The target is a sulfhydryl oxidase from Nematocida, possibly just one domain of it: MNIFSQGKEKPGLSQKEKAEVGRSTWNLLHAIARRYPDTPSKKEQKAVYDLFESLHILYPCKPCASSISAFKKSNLLRAQNRSSLIFSFCEFHNWINIKLNKPRIDCTAFTEAELNPGITHSHSKFISTIKTRIISIIHQIKSIL

The starting binder is an antibody Fv: VH: QVQLQQSGAELVRPGTSVKISCKASGYTFRIFAMGWVKQRPGHGLEWIGDIIPLLGKPNYNEKFKGKATLTADTSSSTAYMQLSSLTSEDSAVYFCATEDFRSFYWGQGTTLTVSS VL: DIQMTQSSSSFSVSLGDRTTITCKASEDIYYALAWFQQKPGNAPRLLISGASNLQTGVPSRFSGSGSGKDYTLSITSLQTEDVATYYCQQTFSYPFTFGGGTKLEIK

This is the structural model for those sequences.
């Protein structure tokens, strides 16, 4: 679904560009949350809220920027500890997935996996996701050739 | 539906310890912080600390370090607060409370009376 | 620690009137503010989260606003069931401090 079917006589981001920016944004956000301190400083907590303020202003998709602002004010953005930040970013991802009619992430399972020091659950799910995407790409290539 | 059920009122002597329980249901106990709040007449509400059950390491308000000990048992979905070296200043109503990212939920309160 | 100040400890207000309760943080809290209502003998009840998000089941005569350090709970058309003590709490950074409370009474 193209939420930017037309801009004000300026071309917006292409559907491919929107998807790439979106994936990169999620990769960054989830990486930030994964490496967030268990006991963050006040400066680190402020930085999370400042990040969302900056994204609200600068994100290259106006409806996406509105969703960022709405999420920031929803009390779902919580940065007081690593568990809350991991869950917050997962719920934000689902907030957007619902609007895009995409599958929901199980944020309980996701957060539990990210909090465990073992990497097996996260790597297994990540590897499975990559295999699925690679298989999809291969089928796409075959259909063209 | 989220429910937080606390243990009953306690009448205890100074210098002893007490352990208050908070049994949780209706949300994902193990990953959300369970907080504890003290209320005395004329003193409002004071945040004591919280604990994320999966992690097992509590965060304390500095004012309550050494007084309160927070633990959680994920198998029973029950959080505990132990108060030690009790004095009359510890007489209060104590609440457990949690925020599951959608709302705040409170236990019914446990009245502690420390009497000589 | 972030200090939360409610400027009035009590109000007497006529039924049907509008009243506001203010809460000031000692530093920016980025909308991470909750409002609770507490009646004697009961646990607090969440009214508003995220400074302005009205909770399900809370009458629409309640509203919250503010930003930065300054936040307000408004009650329009005051009803008898609104007699209670109102607390704000910052939920930005540990320890999650409360305001001193504001007791609302009917004239």
């Amino acid at each position: 679904m193209n939420i930017f079917s037309q801009g004000k006589e300026k071309p917006g981001l292409s559907q491919k560009e929107k998807a790439e920016v979106g994936r990169s944004t999620w990769n960054l956000l989830h990486a930030i949350a994964r490496r967030y301190p268990d006991t963050p400083s006040k400066k680190e907590q402020k930085a999370v809220y400042d990040l969302f303020e900056s994204l609200h202003i600068l994100y290259p998709c106006k409806p996406c920027a509105s969703s960022i602002s709405a999420f920031k004010k929803s009390n779902l953005l919580r940065a007081q500890n690593r568990s809350s930040l991991i869950f917050s970013f997962c719920e934000f991802h689902n907030w957007i997935n619902i609007k895009l009619n995409k599958p929901r992430i199980d944020c309980t399972a996701f957060t539990e996996a990210e909090l465990n020091p073992g990497i097996t659950h996260s790597h297994s799910k990540f590897i499975s996701t990559i295999k699925t995407r690679i298989i999809s790409i291969i089928h796409q290539i075959k259909s063209i050739l | 539906q989220v429910q937080l059920q606390q243990s009953g009122a306690e009448l205890v002597r100074p210098g002893t310890s007490v352990k208050i329980s908070c049994k949780a249901s209706g949300y994902t106990f193990r990953i959300f912080a369970m907080g504890w709040v003290k209320q005395r007449p004329g003193h409002g509400l004071e945040w004591i600390g919280d604990i994320i059950p999966l992690l097992g390491k509590p965060n304390y308000n500095e004012k309550f370090k050494g007084k309160a000990t927070l633990t959680a048992d994920t198998s029973s979905s029950t959080a505990y607060m132990q108060l030690s070296s009790l004095t009359s200043e510890d007489s209060a109503v104590y609440f457990c409370a949690t925020e599951d990212f959608r709302s705040f939920y409170w236990g019914q309160g446990t009245t502690l009376t420390v009497s000589s | 620690d972030i200090q939360m100040t409610q400027s009035s400890s009590s109000f007497s207000v006529s039924l049907g009137d509008r009243t506001t309760i203010t809460c000031k943080a000692s530093e920016d809290i980025y909308y991470a503010l909750a409002w609770f209502q507490q009646k004697p003998g009961n646990a607090p009840r969440l009214l508003i989260s995220g400074a302005s998000n009205l909770q399900t089941g809370v009458p629409s005569r309640f509203s919250g606003s503010g930003s930065g350090k300054d936040y307000t709970l408004s009650i329009t058309s005051l009803q008898t069931e609104d007699v209670a003590t109102y607390y704000c709490q910052q939920t930005f950074s540990y320890p999650f401090t409360f305001g001193g409370g504001t007791k609302l009474e009917i004239k």

The site spans several helices and a loop running from target Ser74 to Asn81. The light chain faces the region around target Lys42, Lys46 and Tyr49, the heavy chain covers Phe87 and Thr108 to Leu115, and both meet the loop. Numbering is sequential along each chain. Binder residues are labelled heavy or light, and all others belong to the target. Every structure here is a model and every binding outcome a prediction, with nothing measured.

The first design changes heavy Phe101 to Leu and light Phe96 to Glu. The heavy ring lies against Leu76, Arg78, Ser84, Phe87 and Ser88, and the light one against Gln80. Predicted binding is about the same, so the starting Fv remains the incumbent. The leucine keeps part of the packing and hydrogen-bonds to Asn75 through its backbone, while the glutamate hydrogen-bonds to Gln80. New polar contacts may offset lost ring surface.

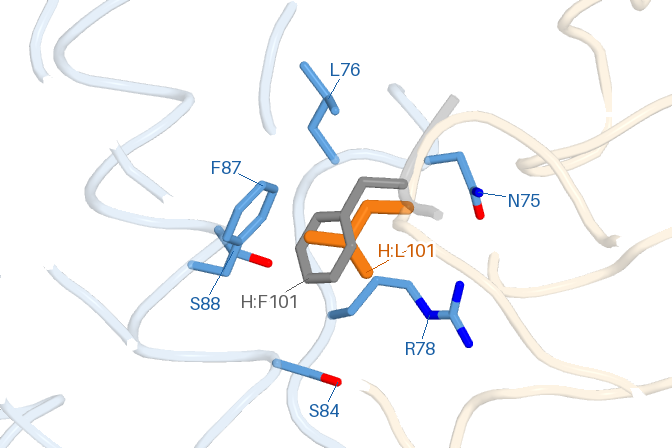
Heavy Phe101 to Leu near target Leu76, Arg78 and Phe87, with the old side chain gray, the new one orange and target residues blue. Dashes in these pictures mark polar contacts in a single prediction; some don't hold up in repeat predictions, and the text doesn't count them.

Next come light Asn53 to Glu and light Phe92 to Arg. The asparagine touches Ser74 and hydrogen-bonds to the Lys73 backbone, and the phenylalanine rests on Gln45, Lys46 and Tyr49. This design is predicted to bind far worse and is dropped. It yields no reliable pose to interpret, though an arginine near Lys42 and Lys46 could plausibly be repelled.

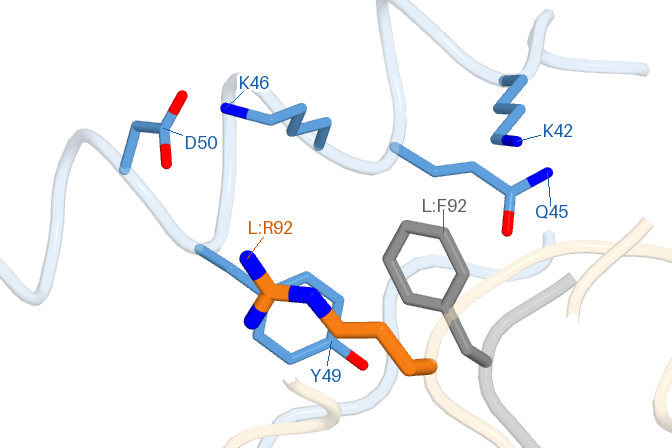
Light Phe92 to Arg, with target Lys42, Gln45, Lys46 and Tyr49.

Heavy Ile31 to Pro replaces a residue that contacts Phe87, Thr108, Thr111 and Glu112 and makes a backbone hydrogen bond to Ser83. The change is predicted to improve binding, giving a new incumbent. Proline keeps that bond but packs only against Glu112, so its contacts don't explain the gain. It may stiffen the loop in a useful shape.

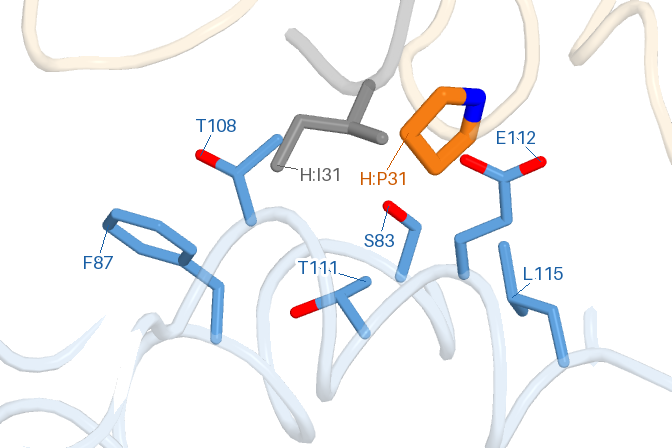
Heavy Ile31 to Pro among target Ser83, Phe87, Thr108 and Glu112.

Heavy Asp100 to Ser and light Ala32 to Arg alter two residues with no steady hold on the target. The pair is predicted to bind better and is carried forward. The serine still makes no lasting contact, but the arginine lies against Tyr49 and Leu77 and hydrogen-bonds to the backbones of Lys72, Ser74 and Leu77. A guanidinium group can serve several carbonyls at once, making it the likelier contributor, although neither change is tested alone.

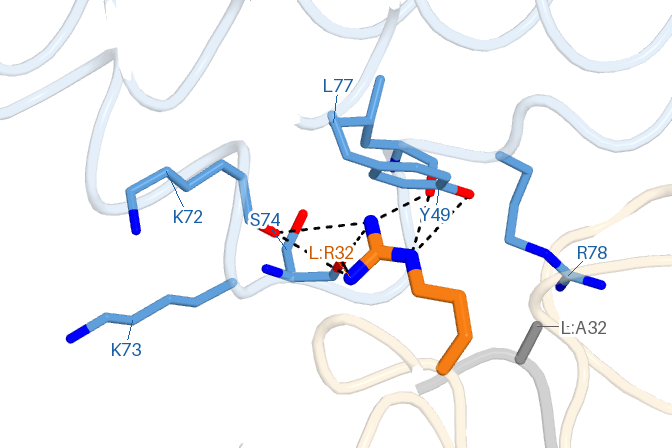
Light Ala32 to Arg, with target Tyr49, Lys72, Ser74 and Leu77.

The following design takes that light Arg32 to Tyr, along with light Tyr30 to Trp. The original tyrosine packs against Lys46 and Tyr49 and hydrogen-bonds to Lys46 and Asp50. Modelled binding is much worse, and the incumbent stays. Tryptophan preserves the packing without the hydrogen bonds, while the new tyrosine turns to Ala79 and the Gln45 backbone. Losing both polar networks probably accounts for the drop.

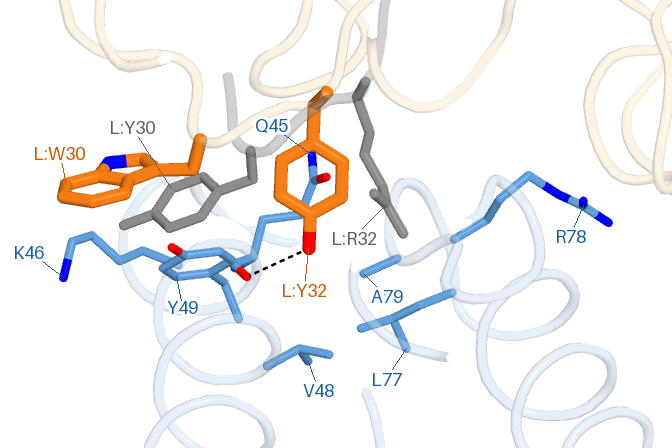
Light Arg32 to Tyr and light Tyr30 to Trp near target Gln45, Lys46, Tyr49 and Ala79.

Heavy Ala33 to Gly is paired with light Tyr31 to Glu. The alanine grazes Asn81, and the tyrosine leans on Lys73. Together the changes are predicted to improve binding, so this becomes the incumbent. Glycine has no steady contact and glutamate only brushes Lys72. Negative charge near two lysines might help, but the contacts offer no clear explanation.

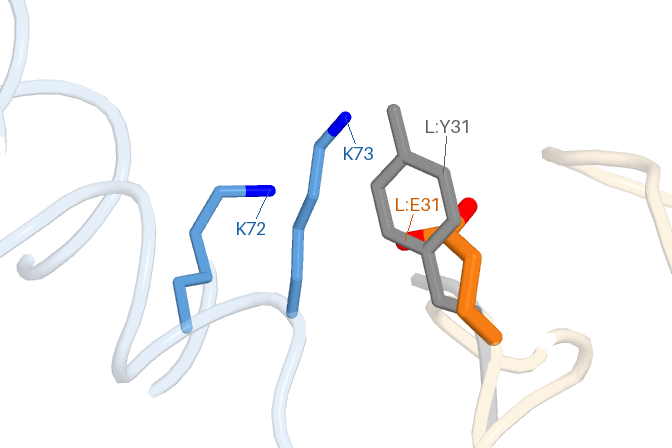
Light Tyr31 to Glu beside target Lys72 and Lys73.

Light Thr91 to Asp and light Tyr94 to His come next. The threonine makes a backbone hydrogen bond to Arg78, and the tyrosine packs on Gln80 and hydrogen-bonds to Asn81. The design is predicted to bind worse and is set aside. Histidine keeps the packing, but both hydrogen bonds disappear, as do those from light Arg32 to Lys72 and Ser74. The pair seems to loosen the grip on the target loop.

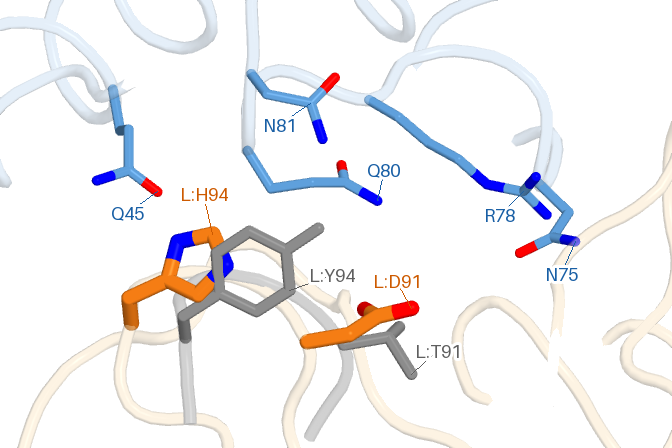
Light Tyr94 to His and light Thr91 to Asp, with target Arg78, Gln80 and Asn81.

Heavy Lys57 to Leu and light Glu31 to Asp involve residues that only skim Thr39 and Lys72, respectively. They are predicted to impair binding greatly, and neither is kept. The pose shifts, and the heavy chain loses its contact with Thr108, its salt bridge to Glu112 and its bond to Ser83. Why is unclear, but the aspartate's retained charge is evidently not enough to protect this design.

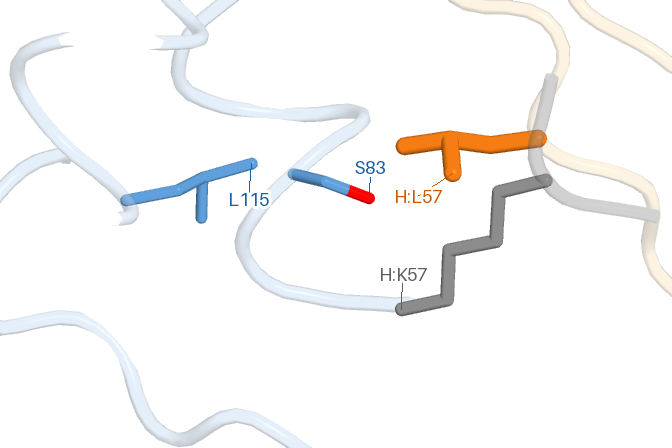
Heavy Lys57 to Leu near target Ser83 and Leu115, with the old binder laid onto the new pose.

Another design combines heavy Thr28 to Ile with heavy Glu99 to Asp. The threonine touches Thr108, while the glutamate hydrogen-bonds to Asn75 and forms a salt bridge with Arg78. This one is predicted to bind better and takes over as incumbent. Isoleucine still meets Thr108, and aspartate keeps only the salt bridge. A shorter acid may hold Arg78 with less flexibility to give up, though the contacts show no obvious gain.

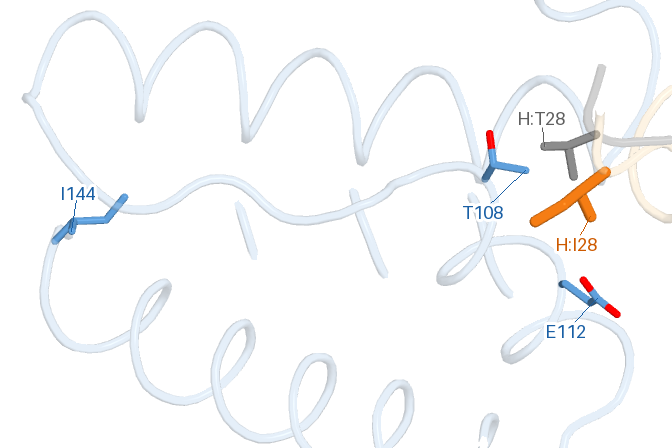
Heavy Thr28 to Ile, with target Thr108 and Glu112.

Light Arg32 to Ile, with light Phe92 to Lys, replaces the arginine bonded to the target backbone and a ring now resting on Lys42, Gln45 and Tyr49. The prediction is for worse binding, so the incumbent stands. Isoleucine packs against Tyr49 and Arg78 but has no side-chain donors, and lysine makes only glancing contacts. Either loss could be responsible.

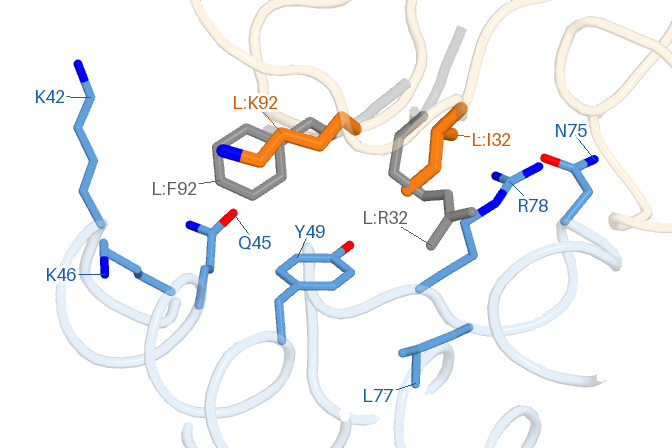
Light Arg32 to Ile and light Phe92 to Lys near target Lys42, Tyr49, Leu77 and Arg78.

Heavy Ile28 to Ser and light Thr91 to Gln revisit the contact with Thr108 and the backbone bond to Arg78. Predicted binding is essentially unchanged, and the pair is not adopted. Both interactions survive, and glutamine adds packing on Arg78. This suggests that heavy position 28 need not be hydrophobic.

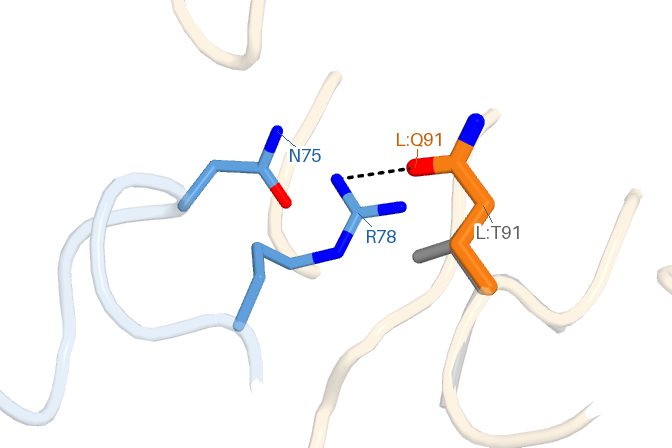
Light Thr91 to Gln beside target Asn75 and Arg78.

Heavy Asp99 to Asn and heavy Ser100 to Asp move a negative charge one position along, from the partner of Arg78 to a residue that just grazes Phe87. The result is predicted to bind far worse and is discarded. Asparagine touches Asn75, the new aspartate finds no steady partner, and heavy-chain contacts with Ser83, Thr108 and Glu112 vanish. The salt bridge is gone too, so the acid's exact placement probably matters.

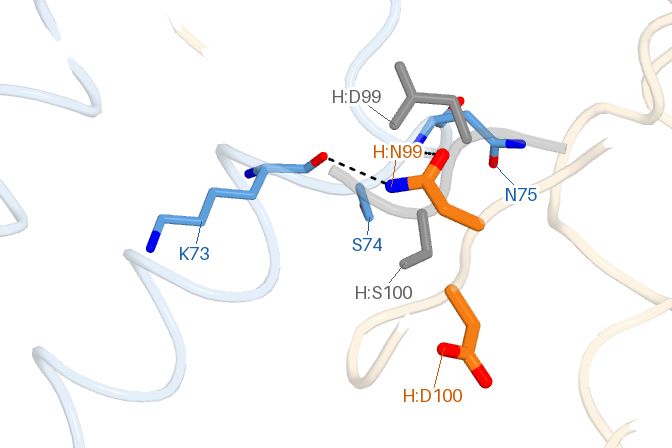
Heavy Asp99 to Asn and heavy Ser100 to Asp near target Ser74 and Asn75, with the old binder laid onto the new pose.

Light Thr91 to Trp changes only the residue whose backbone bonds to Arg78. It is predicted to impair binding and is not retained. The indole packs on Arg78, but the bond is lost, along with heavy-chain contacts to Asn75 and Leu76. Its bulk likely disturbs the fit against the loop.

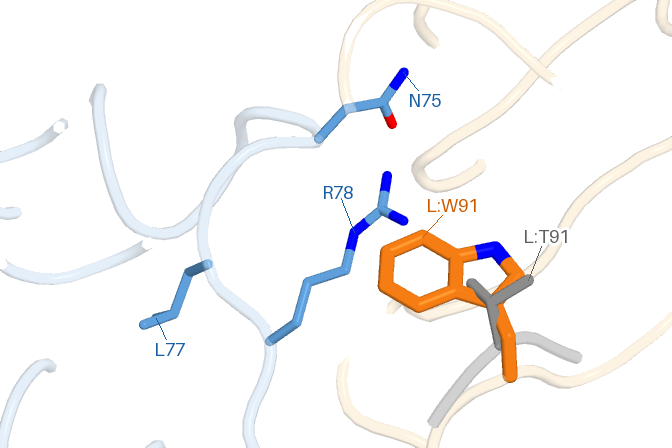
Light Thr91 to Trp, with target Asn75, Leu77 and Arg78.

Light Thr91 to Leu then accompanies heavy Pro31 to Gly. The proline at this point contacts Thr108, Thr111 and Glu112 and bonds to Ser83. Modelled binding holds level, leaving the incumbent in place. The backbone bonds to Arg78 and Ser83 both persist. Glycine gives up the packing, but heavy Tyr27 and heavy Phe29 pick up contacts on that helix and may compensate. Loop stiffness alone therefore seems an incomplete account of proline's benefit.

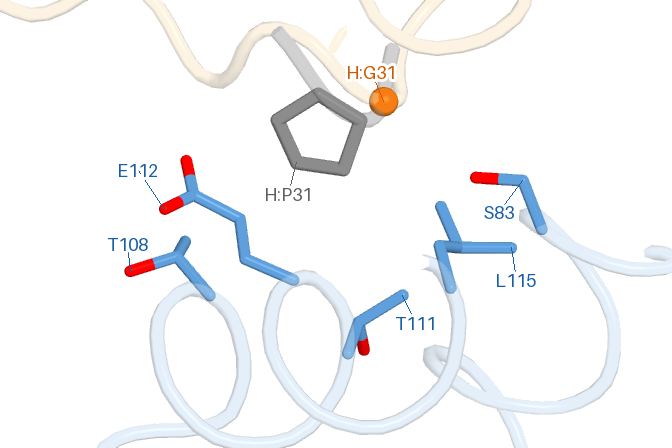
Heavy Pro31 to Gly among target Ser83, Thr108, Thr111 and Glu112.

Light Tyr30 to Arg swaps out the ring lying against Lys46 and Tyr49. The design is predicted to bind much worse and goes no further. Arginine forms a salt bridge with Asp50, but it loses the packing and puts positive charge close to Lys46. Those costs apparently outweigh the new ion pair.

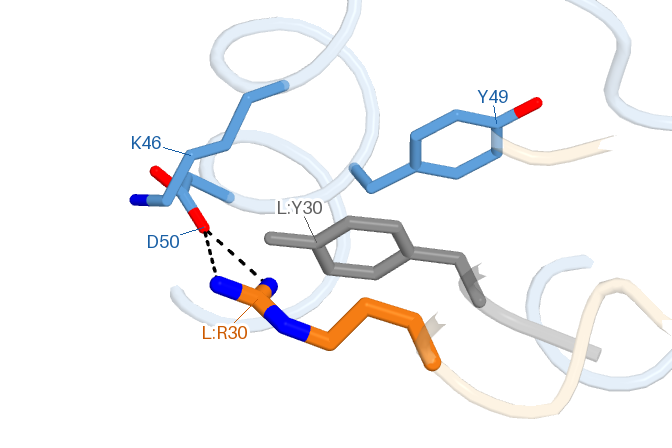
Light Tyr30 to Arg beside target Lys46, Tyr49 and Asp50.

Heavy Leu54 to Tyr and heavy Leu55 to Phe enlarge one residue that packs on Glu112 and Leu115 and another that barely reaches Leu115. The pair is predicted to bind no differently overall, so the incumbent is kept. Tyrosine adds a hydrogen bond to Glu112 and touches Asn116, while phenylalanine spreads across Asp38, Asn81, Arg82, Ser83 and Leu115. Burying this largely polar surface may cost as much as it returns.

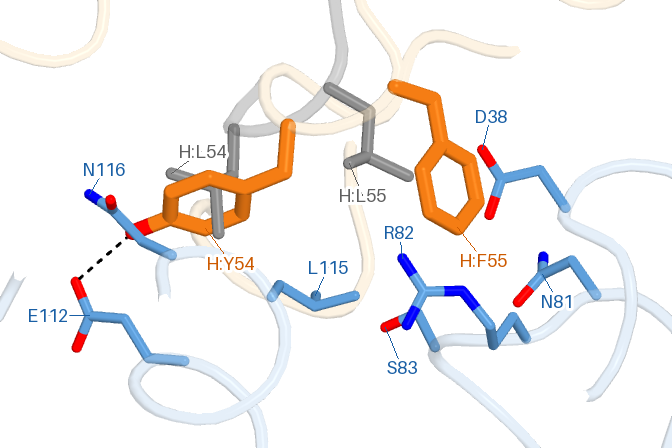
Heavy Leu55 to Phe and heavy Leu54 to Tyr, with target Asn81, Arg82, Glu112 and Leu115.

The best design overall carries heavy Ile28, Pro31, Gly33, Asp99 and Ser100, plus light Glu31 and Arg32: VH: QVQLQQSGAELVRPGTSVKISCKASGYIFRPFGMGWVKQRPGHGLEWIGDIIPLLGKPNYNEKFKGKATLTADTSSSTAYMQLSSLTSEDSAVYFCATDSFRSFYWGQGTTLTVSS VL: DIQMTQSSSSFSVSLGDRTTITCKASEDIYERLAWFQQKPGNAPRLLISGASNLQTGVPSRFSGSGSGKDYTLSITSLQTEDVATYYCQQTFSYPFTFGGGTKLEIK

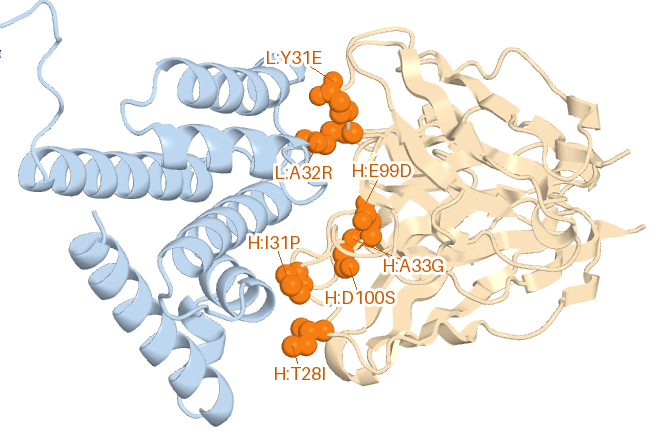
The whole final complex, with the target pale blue, the binder pale orange and side chains that differ from the start as orange spheres.

This Fv has a confidently modelled interface and is predicted to bind far better than the start. The predictions favor a firm polar hold on the central loop, with arginine at light 32 bonding to the backbones of Lys72, Ser74 and Leu77, and an acid at heavy 99 pairing with Arg78. They also favor tyrosine at light 30 and phenylalanine at light 92 against Tyr49 and its neighbors, and tyrosine at light 94 reaching Asn81. Most of these preferences rest on paired changes.

On the heavy side, the favored models have a hydrophobic residue at heavy 101 against Phe87, proline at heavy 31 with its backbone bonded to Ser83, and heavy Arg30 paired with Glu112. Light 91 appears to accept threonine, glutamine or leucine, all of which preserve the backbone bond to Arg78. The predictions argue against tryptophan there, positive charge near Lys42 and Lys46, and moving the acid off heavy 99. Larger rings at heavy 54 and 55 bring no predicted benefit.